# A nanobody against an Actinomycetes thioredoxin family protein

The target is a thioredoxin family protein from Actinomycetes.

Target sequence: MTATVQFDVFTSAFCGACTRTRAVLARAAEYIPGSTVVEHPIETEPDLAESLGIASTPTVIVRDSTGAEALRLTGVPNVHHVLAAGVRVLEQAPPHVPSP

Starting nanobody, numbered sequentially along the chain: QVQLVQSGGGLVQAGGSLRLSCAASVRLFSIVGMGWYRQAPGKQRELVADIFGPDFIYYADSGKGRFTISRDNAKNTVYLQMNRLKPEDTAVYYCHAFYRGRGYQSAWGQGTQVTVSS

Predicted complex (target, then binder):
């Protein structure tokens, strides 16, 4: 069974930063086989956003293969931030940075 | 298991150049991402540069404009060309690869010392 990663992006209407983040996630996903991106507009999913403590948009929650939140990215990430987050999750490593 | 063998490094005067090499035990197209990290004494390890797939390259600010990452698929090798070196670049440099085998895994090279004297 191959490990997977899901990027849950919380968005709002009329949000240029969300548009940029959507594009960043799409670009990053091209480099990580088995990754998925799921968008959650806070206007249509307000209870979910509240229960997860979403304080700003865009926010990206990075989930491991069990569906658990492994980390969160607030603001507009760059492609490298998303790739690094995906690598961390897919390694199934402890939640801190690996050291030699 | 992917193994990474580093070469290059050493002592160089400020302003000089070094080329680091990292040879992988598998073909590079089998590797999702590969890159270089460094760790100076008393500091946390930091990313220097990496490459994902055939064409996504990232440089950390500390070496941007001075460092170039490249790949040679025929030799299964990734290079870091470091120009205009500064004493602040002194560190142990580690090659890293992220690859998909039976699951996703990381491999690290053995490390090479780069020392830049003023």
């Amino acid at each position: 069974m191959t490990a997977t990663v899901q990027f849950d992006v919380f968005t709002s209407a009329f949000c240029g930063a969300c548009t940029r983040t959507r594009a960043v996630l799409a670009r990053a996903a091209e480099y990580i086989p088995g990754s998925t991106v799921v968008e959650h507009p806070i206007e249509t999913e307000p209870d979910l956003a509240e229960s997860l403590g979403i304080a700003s948009t865009p926010t990206v929650i990075v989930r491991d293969s069990t569906g658990a939140e492994a980390l969160r990215l607030t603001g507009v990430p760059n492609v490298h931030h998303v790739l690094a987050a995906g690598v961390r999750v897919l390694e199934q490593a402890p939640p801190h940075v690996p050291s030699p | 298991q992917v193994q990474l063998v580093q070469s290059g490094g050493g002592l160089v005067q400020a302003g000089g150049s070094l080329r680091l090499s990292c040879a992988a035990s598998v073909r590079l197209f089998s590797i999702v991402g590969m890159g270089w990290y460094r760790q100076a004494p008393g500091k946390q390890r930091e990313l220097v540069a990496d490459i994902f797939g055939p064409d996504f390259i990232y440089y950390a600010d500390s070496g941007k404009g001075r460092f170039t990452i490249s790949r040679d698929n025929a030799k299964n090798t990734v290079y870091l060309q470091m120009n205009r070196l500064k004493p602040e670049d002194t560190a142990v440099y580690y090659c890293h690869a992220f690859y998909r085998g039976r699951g996703y895994q990381s491999a690290w090279g053995q490390g090479t010392q780069v020392t830049v004297s003023s």

All structures and changes in binding described here are predictions, not measurements.

## The helical face and the loops opposite it

The first mutant is F98I. The binder's Phe98, in CDR3, lies against Val87, Leu90 and Glu91 on a target helix. With F98I in place, the binder is predicted to underperform the parent sequence, meaning the best design so far, and the change is dropped. No reliable pose emerges, but a shorter, branched side chain may cover this stretch less well than a flat ring.

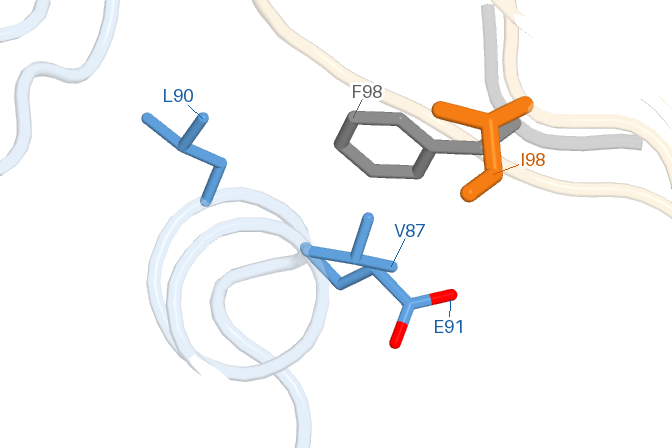
F98I laid onto the parent's pose beside target Val87, Leu90 and Glu91, with the old side chain gray, the new one orange and the target blue. Only one of the repeated predictions is pictured each time, with dashes for its possible hydrogen bonds; the text counts only contacts that most of the models share.

F52Y/F98L changes the same ring along with Phe52 in CDR2, which touches target Tyr31, Leu83 and Val87. According to the prediction, the pair makes the binder worse at holding the target. The pose is uncertain, and either the added hydroxyl or the lost ring could be responsible.

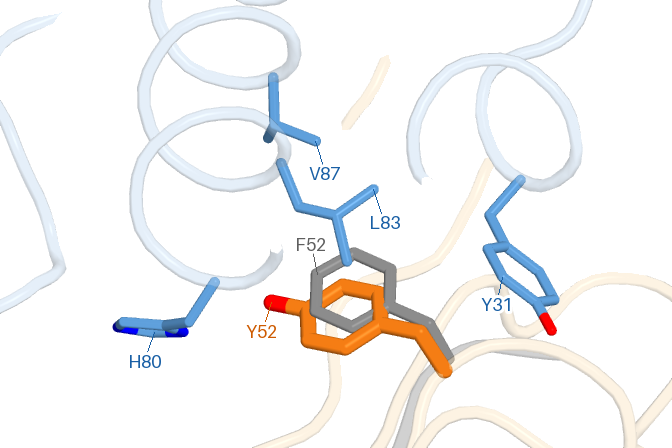
F52Y with target Tyr31, His80, Leu83 and Val87.

F56D/F98I also replaces CDR2's Phe56, which rests on target Tyr31, Val79, His80 and Leu83. This pair weakens predicted binding and gives no dependable pose. Aspartate seems ill suited to a largely nonpolar patch, but F98I is already unfavorable alone, so we cannot assign the loss to Asp56.

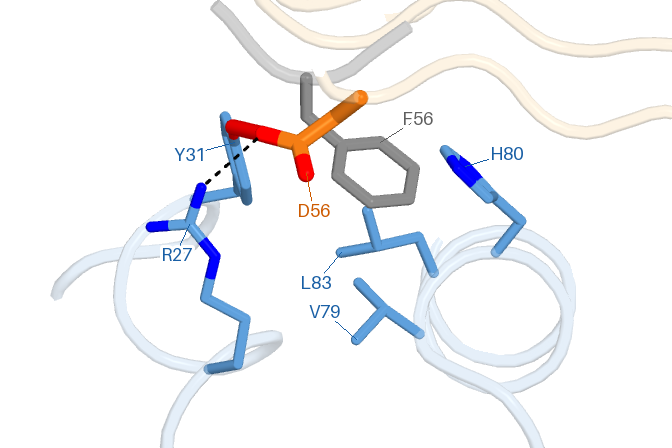
F56D with target Arg27, Tyr31, Val79, His80 and Leu83.

G33M adds a side chain in CDR1, where Gly33 makes no lasting contact. With it, the binder is predicted to outperform the parent sequence, and the change is kept. Met33 reaches target Val87, probably filling space beside that hydrophobic residue.

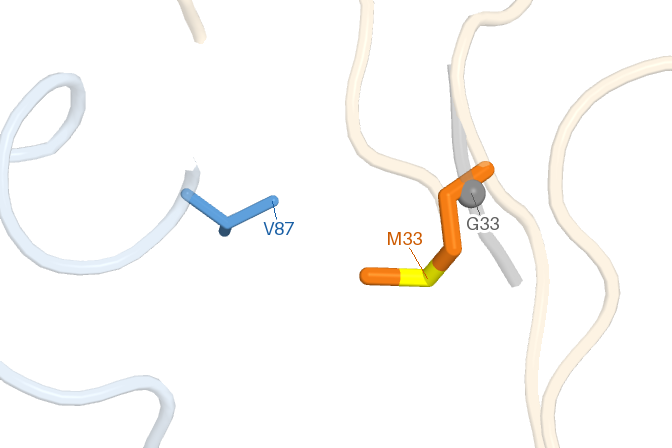
G33M with target Val87.

F98Y adds a hydroxyl to the ring facing target Val87, Leu90 and Glu91. The prediction makes this binder much worse at holding the target, with no trustworthy pose. Since isoleucine also fares poorly, the site seems to prefer both the shape and the nonpolar edge of phenylalanine.

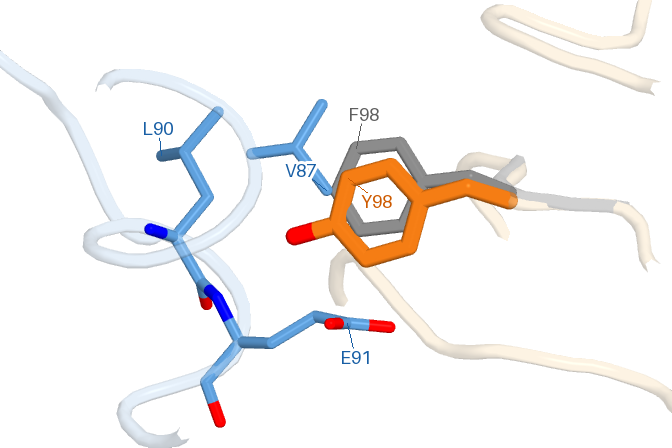
F98Y laid onto the parent's pose, with target Val87, Leu90 and Glu91.

## Polar contacts and the target loop

D50G/S106P replaces two hydrogen-bonding residues: Asp50 in CDR2 pairs with target His80, and Ser106 in CDR3 with target Glu91. The pair greatly weakens computed binding, and the pose is unresolved. Neither new residue can make those side-chain bonds, and both may disturb the backbone, but their effects cannot be separated.

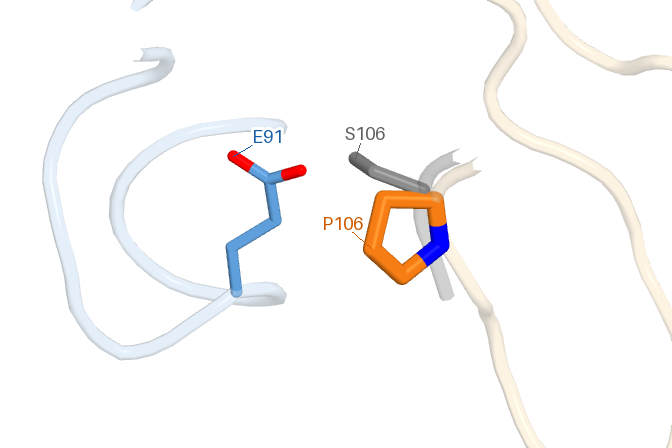
S106P laid onto the parent's pose, with target Glu91.

R100Y changes a CDR3 arginine that leans on Pro33 in a target loop. With it, the binder is predicted to fall far below the parent sequence. There is no reliable pose to explain why, though a bulky, rigid ring may fit badly beside this loop.

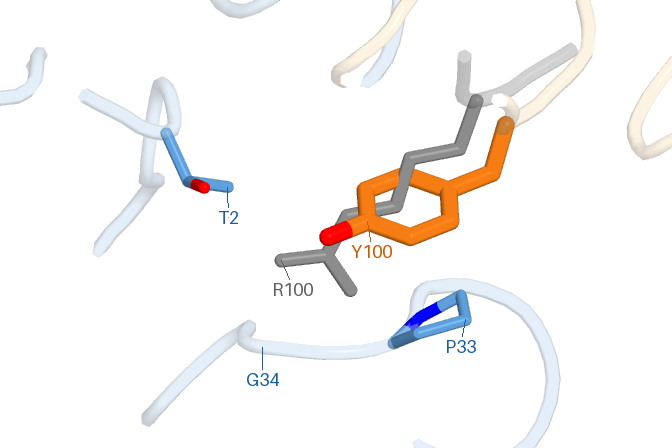
R100Y with target Thr2, Pro33 and Gly34.

V32I/S106R alters CDR1's Val32, which only grazes target Tyr31 and Pro33, and Ser106, the partner of target Glu91. According to the prediction, the pair makes the binder better at holding the target, and both changes are kept. The binder's Ile32 now rests on Pro33, while Arg106 lies along Glu91 and forms a salt bridge with it. Either could supply the gain, which comes even though Asp50 loses contact with target His80.

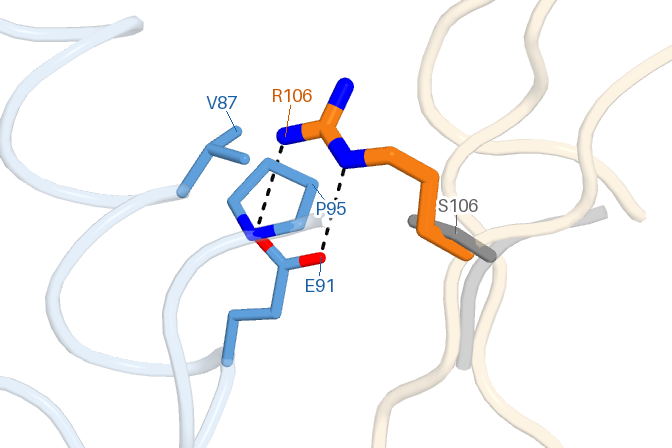
S106R with target Val87, Glu91 and Pro95.

## CDR2 against Tyr31 and Leu83

D55S shortens CDR2's Asp55, which touches and hydrogen-bonds to target Tyr31. The change weakens predicted binding. Ser55 hardly reaches the tyrosine, suggesting that the longer, charged aspartate is needed to accept its hydrogen bond.

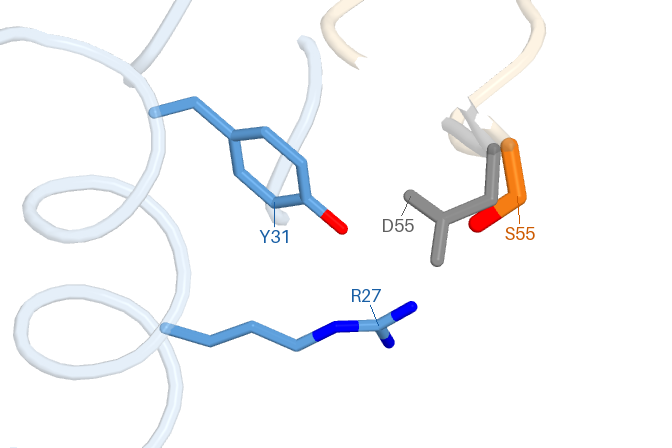
D55S with target Arg27 and Tyr31.

F52S/Y58S removes two CDR2 rings: Phe52, against target Tyr31, Leu83 and Val87, and Tyr58, against target His80. With both serines, the binder is predicted to underperform the parent sequence. Ser52 retains only Leu83, and Ser58 still touches His80. The binder's Met33 gains target His80, Leu83 and Ala84, but Asp55 loses its hydrogen bond to Tyr31 and Arg106 stops packing against Glu91. The methionine apparently cannot make up for the missing rings.

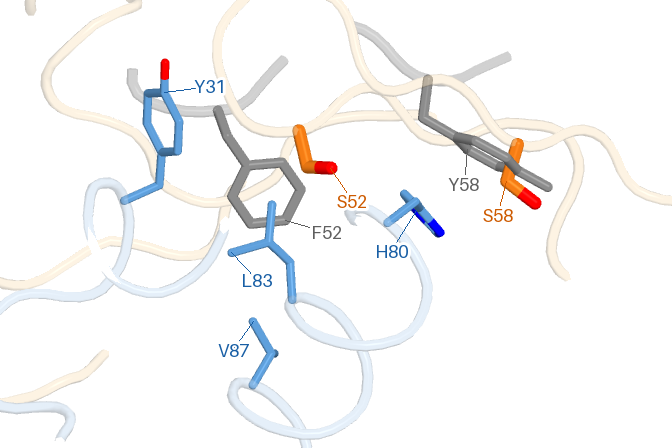
F52S/Y58S with target Tyr31, His80, Leu83 and Val87.

F52H changes only the ring that spans target Tyr31, Leu83 and Val87. The prediction makes this binder much worse at holding the target. His52 hydrogen-bonds to target His80 and touches it and Leu83, but loses Tyr31 and Val87. A new polar bond seems a poor trade for that hydrophobic coverage.

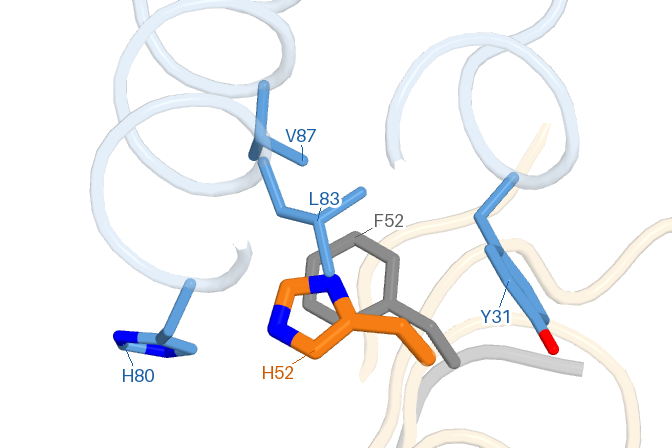
F52H with target Tyr31, His80, Leu83 and Val87.

## Around Glu91

R106Y replaces the arginine that forms a salt bridge with target Glu91. The change weakens modelled binding. Tyr106 still lies against the glutamate but carries no charge, so the ion pair probably matters more than contact alone.

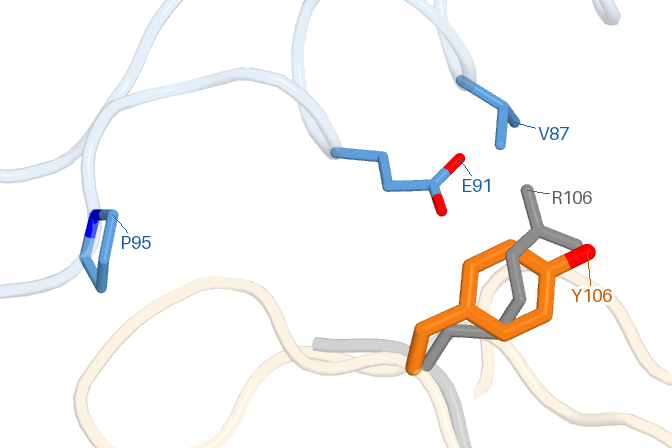
R106Y with target Val87, Glu91 and Pro95.

H96K changes His96 in CDR3, which has no consistent contact with the target. With it, the binder is predicted to outperform the parent sequence, and the change is kept. Lys96 forms a second salt bridge with target Glu91, the likely source of the gain, although Arg106 no longer packs against that residue. Asp50 also regains its hydrogen bond to target His80, and Phe52 shifts from target Tyr31 toward His80 and Ala84.

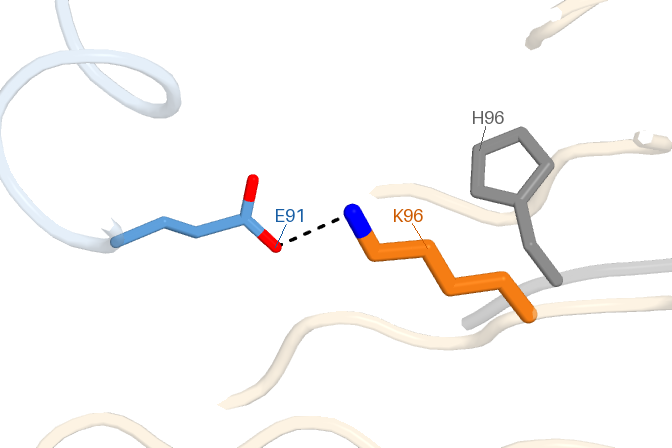
H96K with target Glu91.

## The CDR2 turn and the CDR3 rim

P54F/F56S moves a ring within CDR2. Pro54 just brushes target Tyr31, while Phe56 now covers target Arg27, Tyr31, Val79, His80 and Leu83. According to the prediction, the pair makes the binder worse at holding the target. Phe54 finds no stable partner and Ser56 keeps only Tyr31. Elsewhere, Phe52 trades target Ala84 for Tyr31, Asp50 settles against His80, and the binder's Tyr104 loses target Ile32. Lost packing at position 56 is a plausible cause, though removing the proline may also reshape the turn.

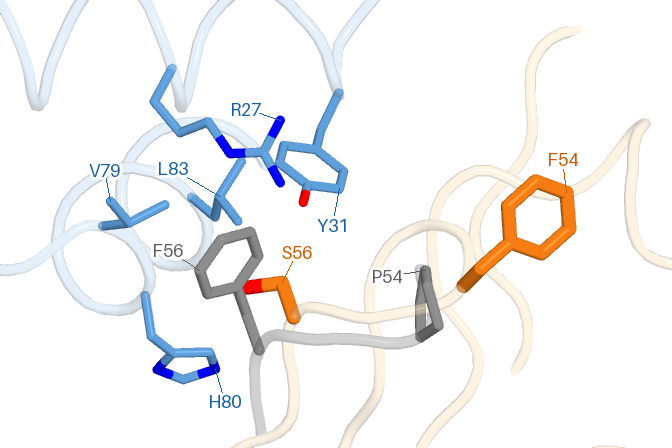
P54F/F56S with target Arg27, Tyr31, Val79, His80 and Leu83.

F56T/R100T replaces that same Phe56 and the arginine resting on target Pro33. The pair leaves predicted binding about as it is, and neither change is kept. Thr56 touches target His80 and Leu83 and hydrogen-bonds to Arg27, Thr100 still touches Pro33, and the binder's Pro54 moves onto Tyr31. Neither large side chain appears essential, although opposing effects could be cancelling.

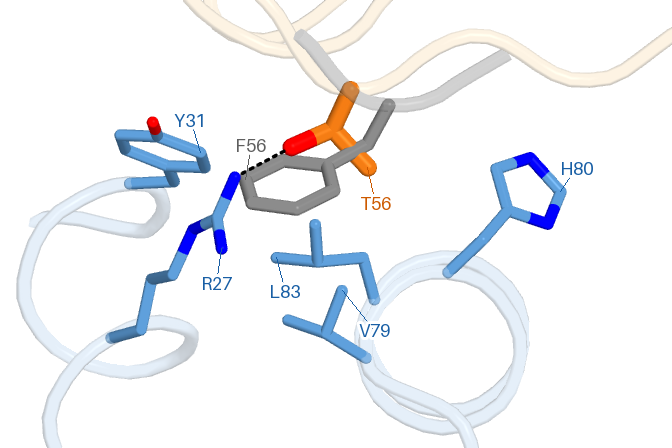
F56T with target Arg27, Tyr31, Val79, His80 and Leu83.

R102V changes a CDR3 residue that only skims target Thr2. With it, the binder is predicted to roughly match the parent sequence, so Arg102 stays. Valine makes the same faint contact, suggesting that this position contributes little.

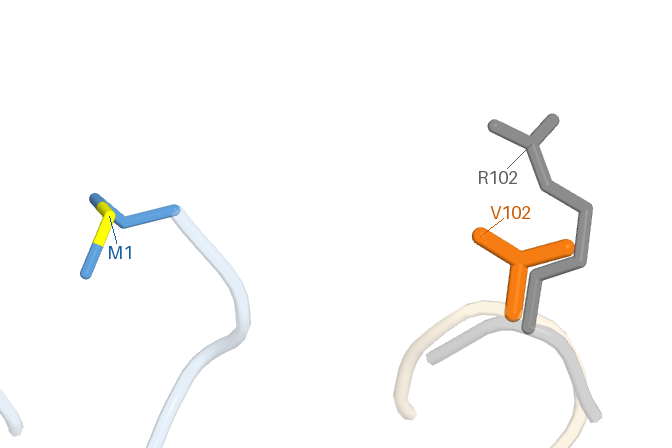
R102V with target Met1.

F56I puts a branched hydrocarbon in place of the ring covering target Arg27, Tyr31, Val79, His80 and Leu83. According to the prediction, it makes the binder better at holding the target, and it is kept. Ile56 retains all those partners except Arg27, while Asp50 packs against His80 and Phe52 leaves Ala84. Isoleucine may fit more snugly than the ring while preserving nonpolar contact that serine and threonine give up.

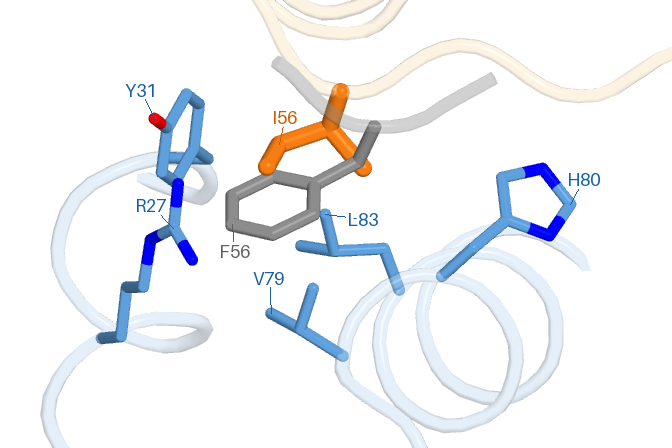
F56I with target Arg27, Tyr31, Val79, His80 and Leu83.

F52I makes the same substitution at Phe52, which now lies on target His80, Leu83 and Val87. The change greatly weakens predicted binding and is dropped. Ile52 touches Tyr31, His80 and Leu83, leaving Val87 to the binder's Met33, and Arg106 loses its salt bridge with target Glu91. Like serine and histidine, isoleucine misses Val87, so the reach of the ring seems to matter as well as its hydrophobicity.

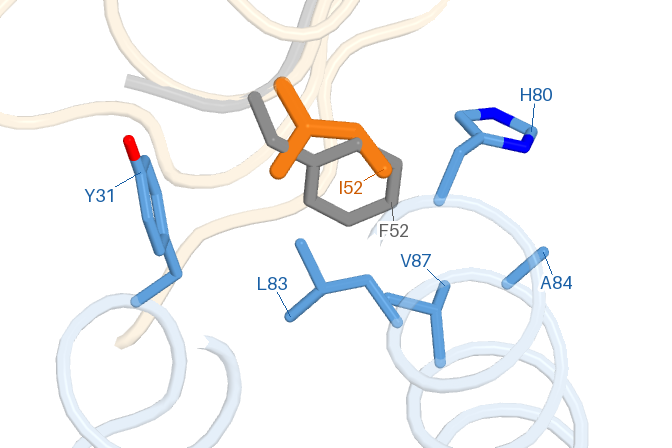
F52I with target Tyr31, His80, Leu83, Ala84 and Val87.

## What this target wants

The best design carries V32I/G33M/F56I/H96K/S106R. It is predicted to bind far better than the starting nanobody, and its interface is modelled with confidence.

Final sequence: QVQLVQSGGGLVQAGGSLRLSCAASVRLFSIIMMGWYRQAPGKQRELVADIFGPDIIYYADSGKGRFTISRDNAKNTVYLQMNRLKPEDTAVYYCKAFYRGRGYQRAWGQGTQVTVSS

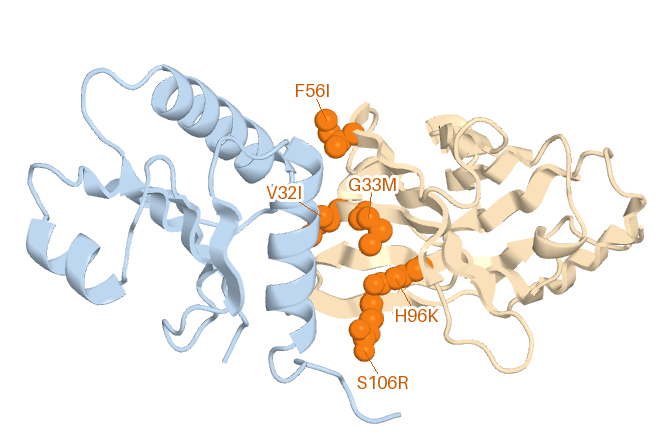
The whole final complex, with the target pale blue, the binder pale orange and side chains that differ from the start as orange spheres.

The predictions favor nonpolar side chains of particular shapes along the target's helical face: Phe52 over His80, Leu83 and Val87, Phe98 over Val87, Leu90 and Glu91, and Ile56 over Tyr31, Val79, His80 and Leu83. They also favor methionine over glycine at binder position 33, although it makes no steady contact in the final model.

Around this core, they favor complementary charges. The binder's Lys96 and Arg106 both pair with target Glu91, and Asp55 forms a salt bridge with Arg27 and a hydrogen bond with Tyr31. Target His80 is held by the binder's Asp50 and Tyr58, neither of which was tested alone. At the target loop, the binder's Ile32 and Arg100 rest on Pro33, and Arg100 and Tyr104 hydrogen-bond to its backbone. Tyr104 also touches target Ala3, Ile32 and Leu90.

The predictions argue against replacing the binder's Phe52 or Phe98, even with similar residues, and against shortening Asp55 to serine or putting tyrosine at position 100 or 106.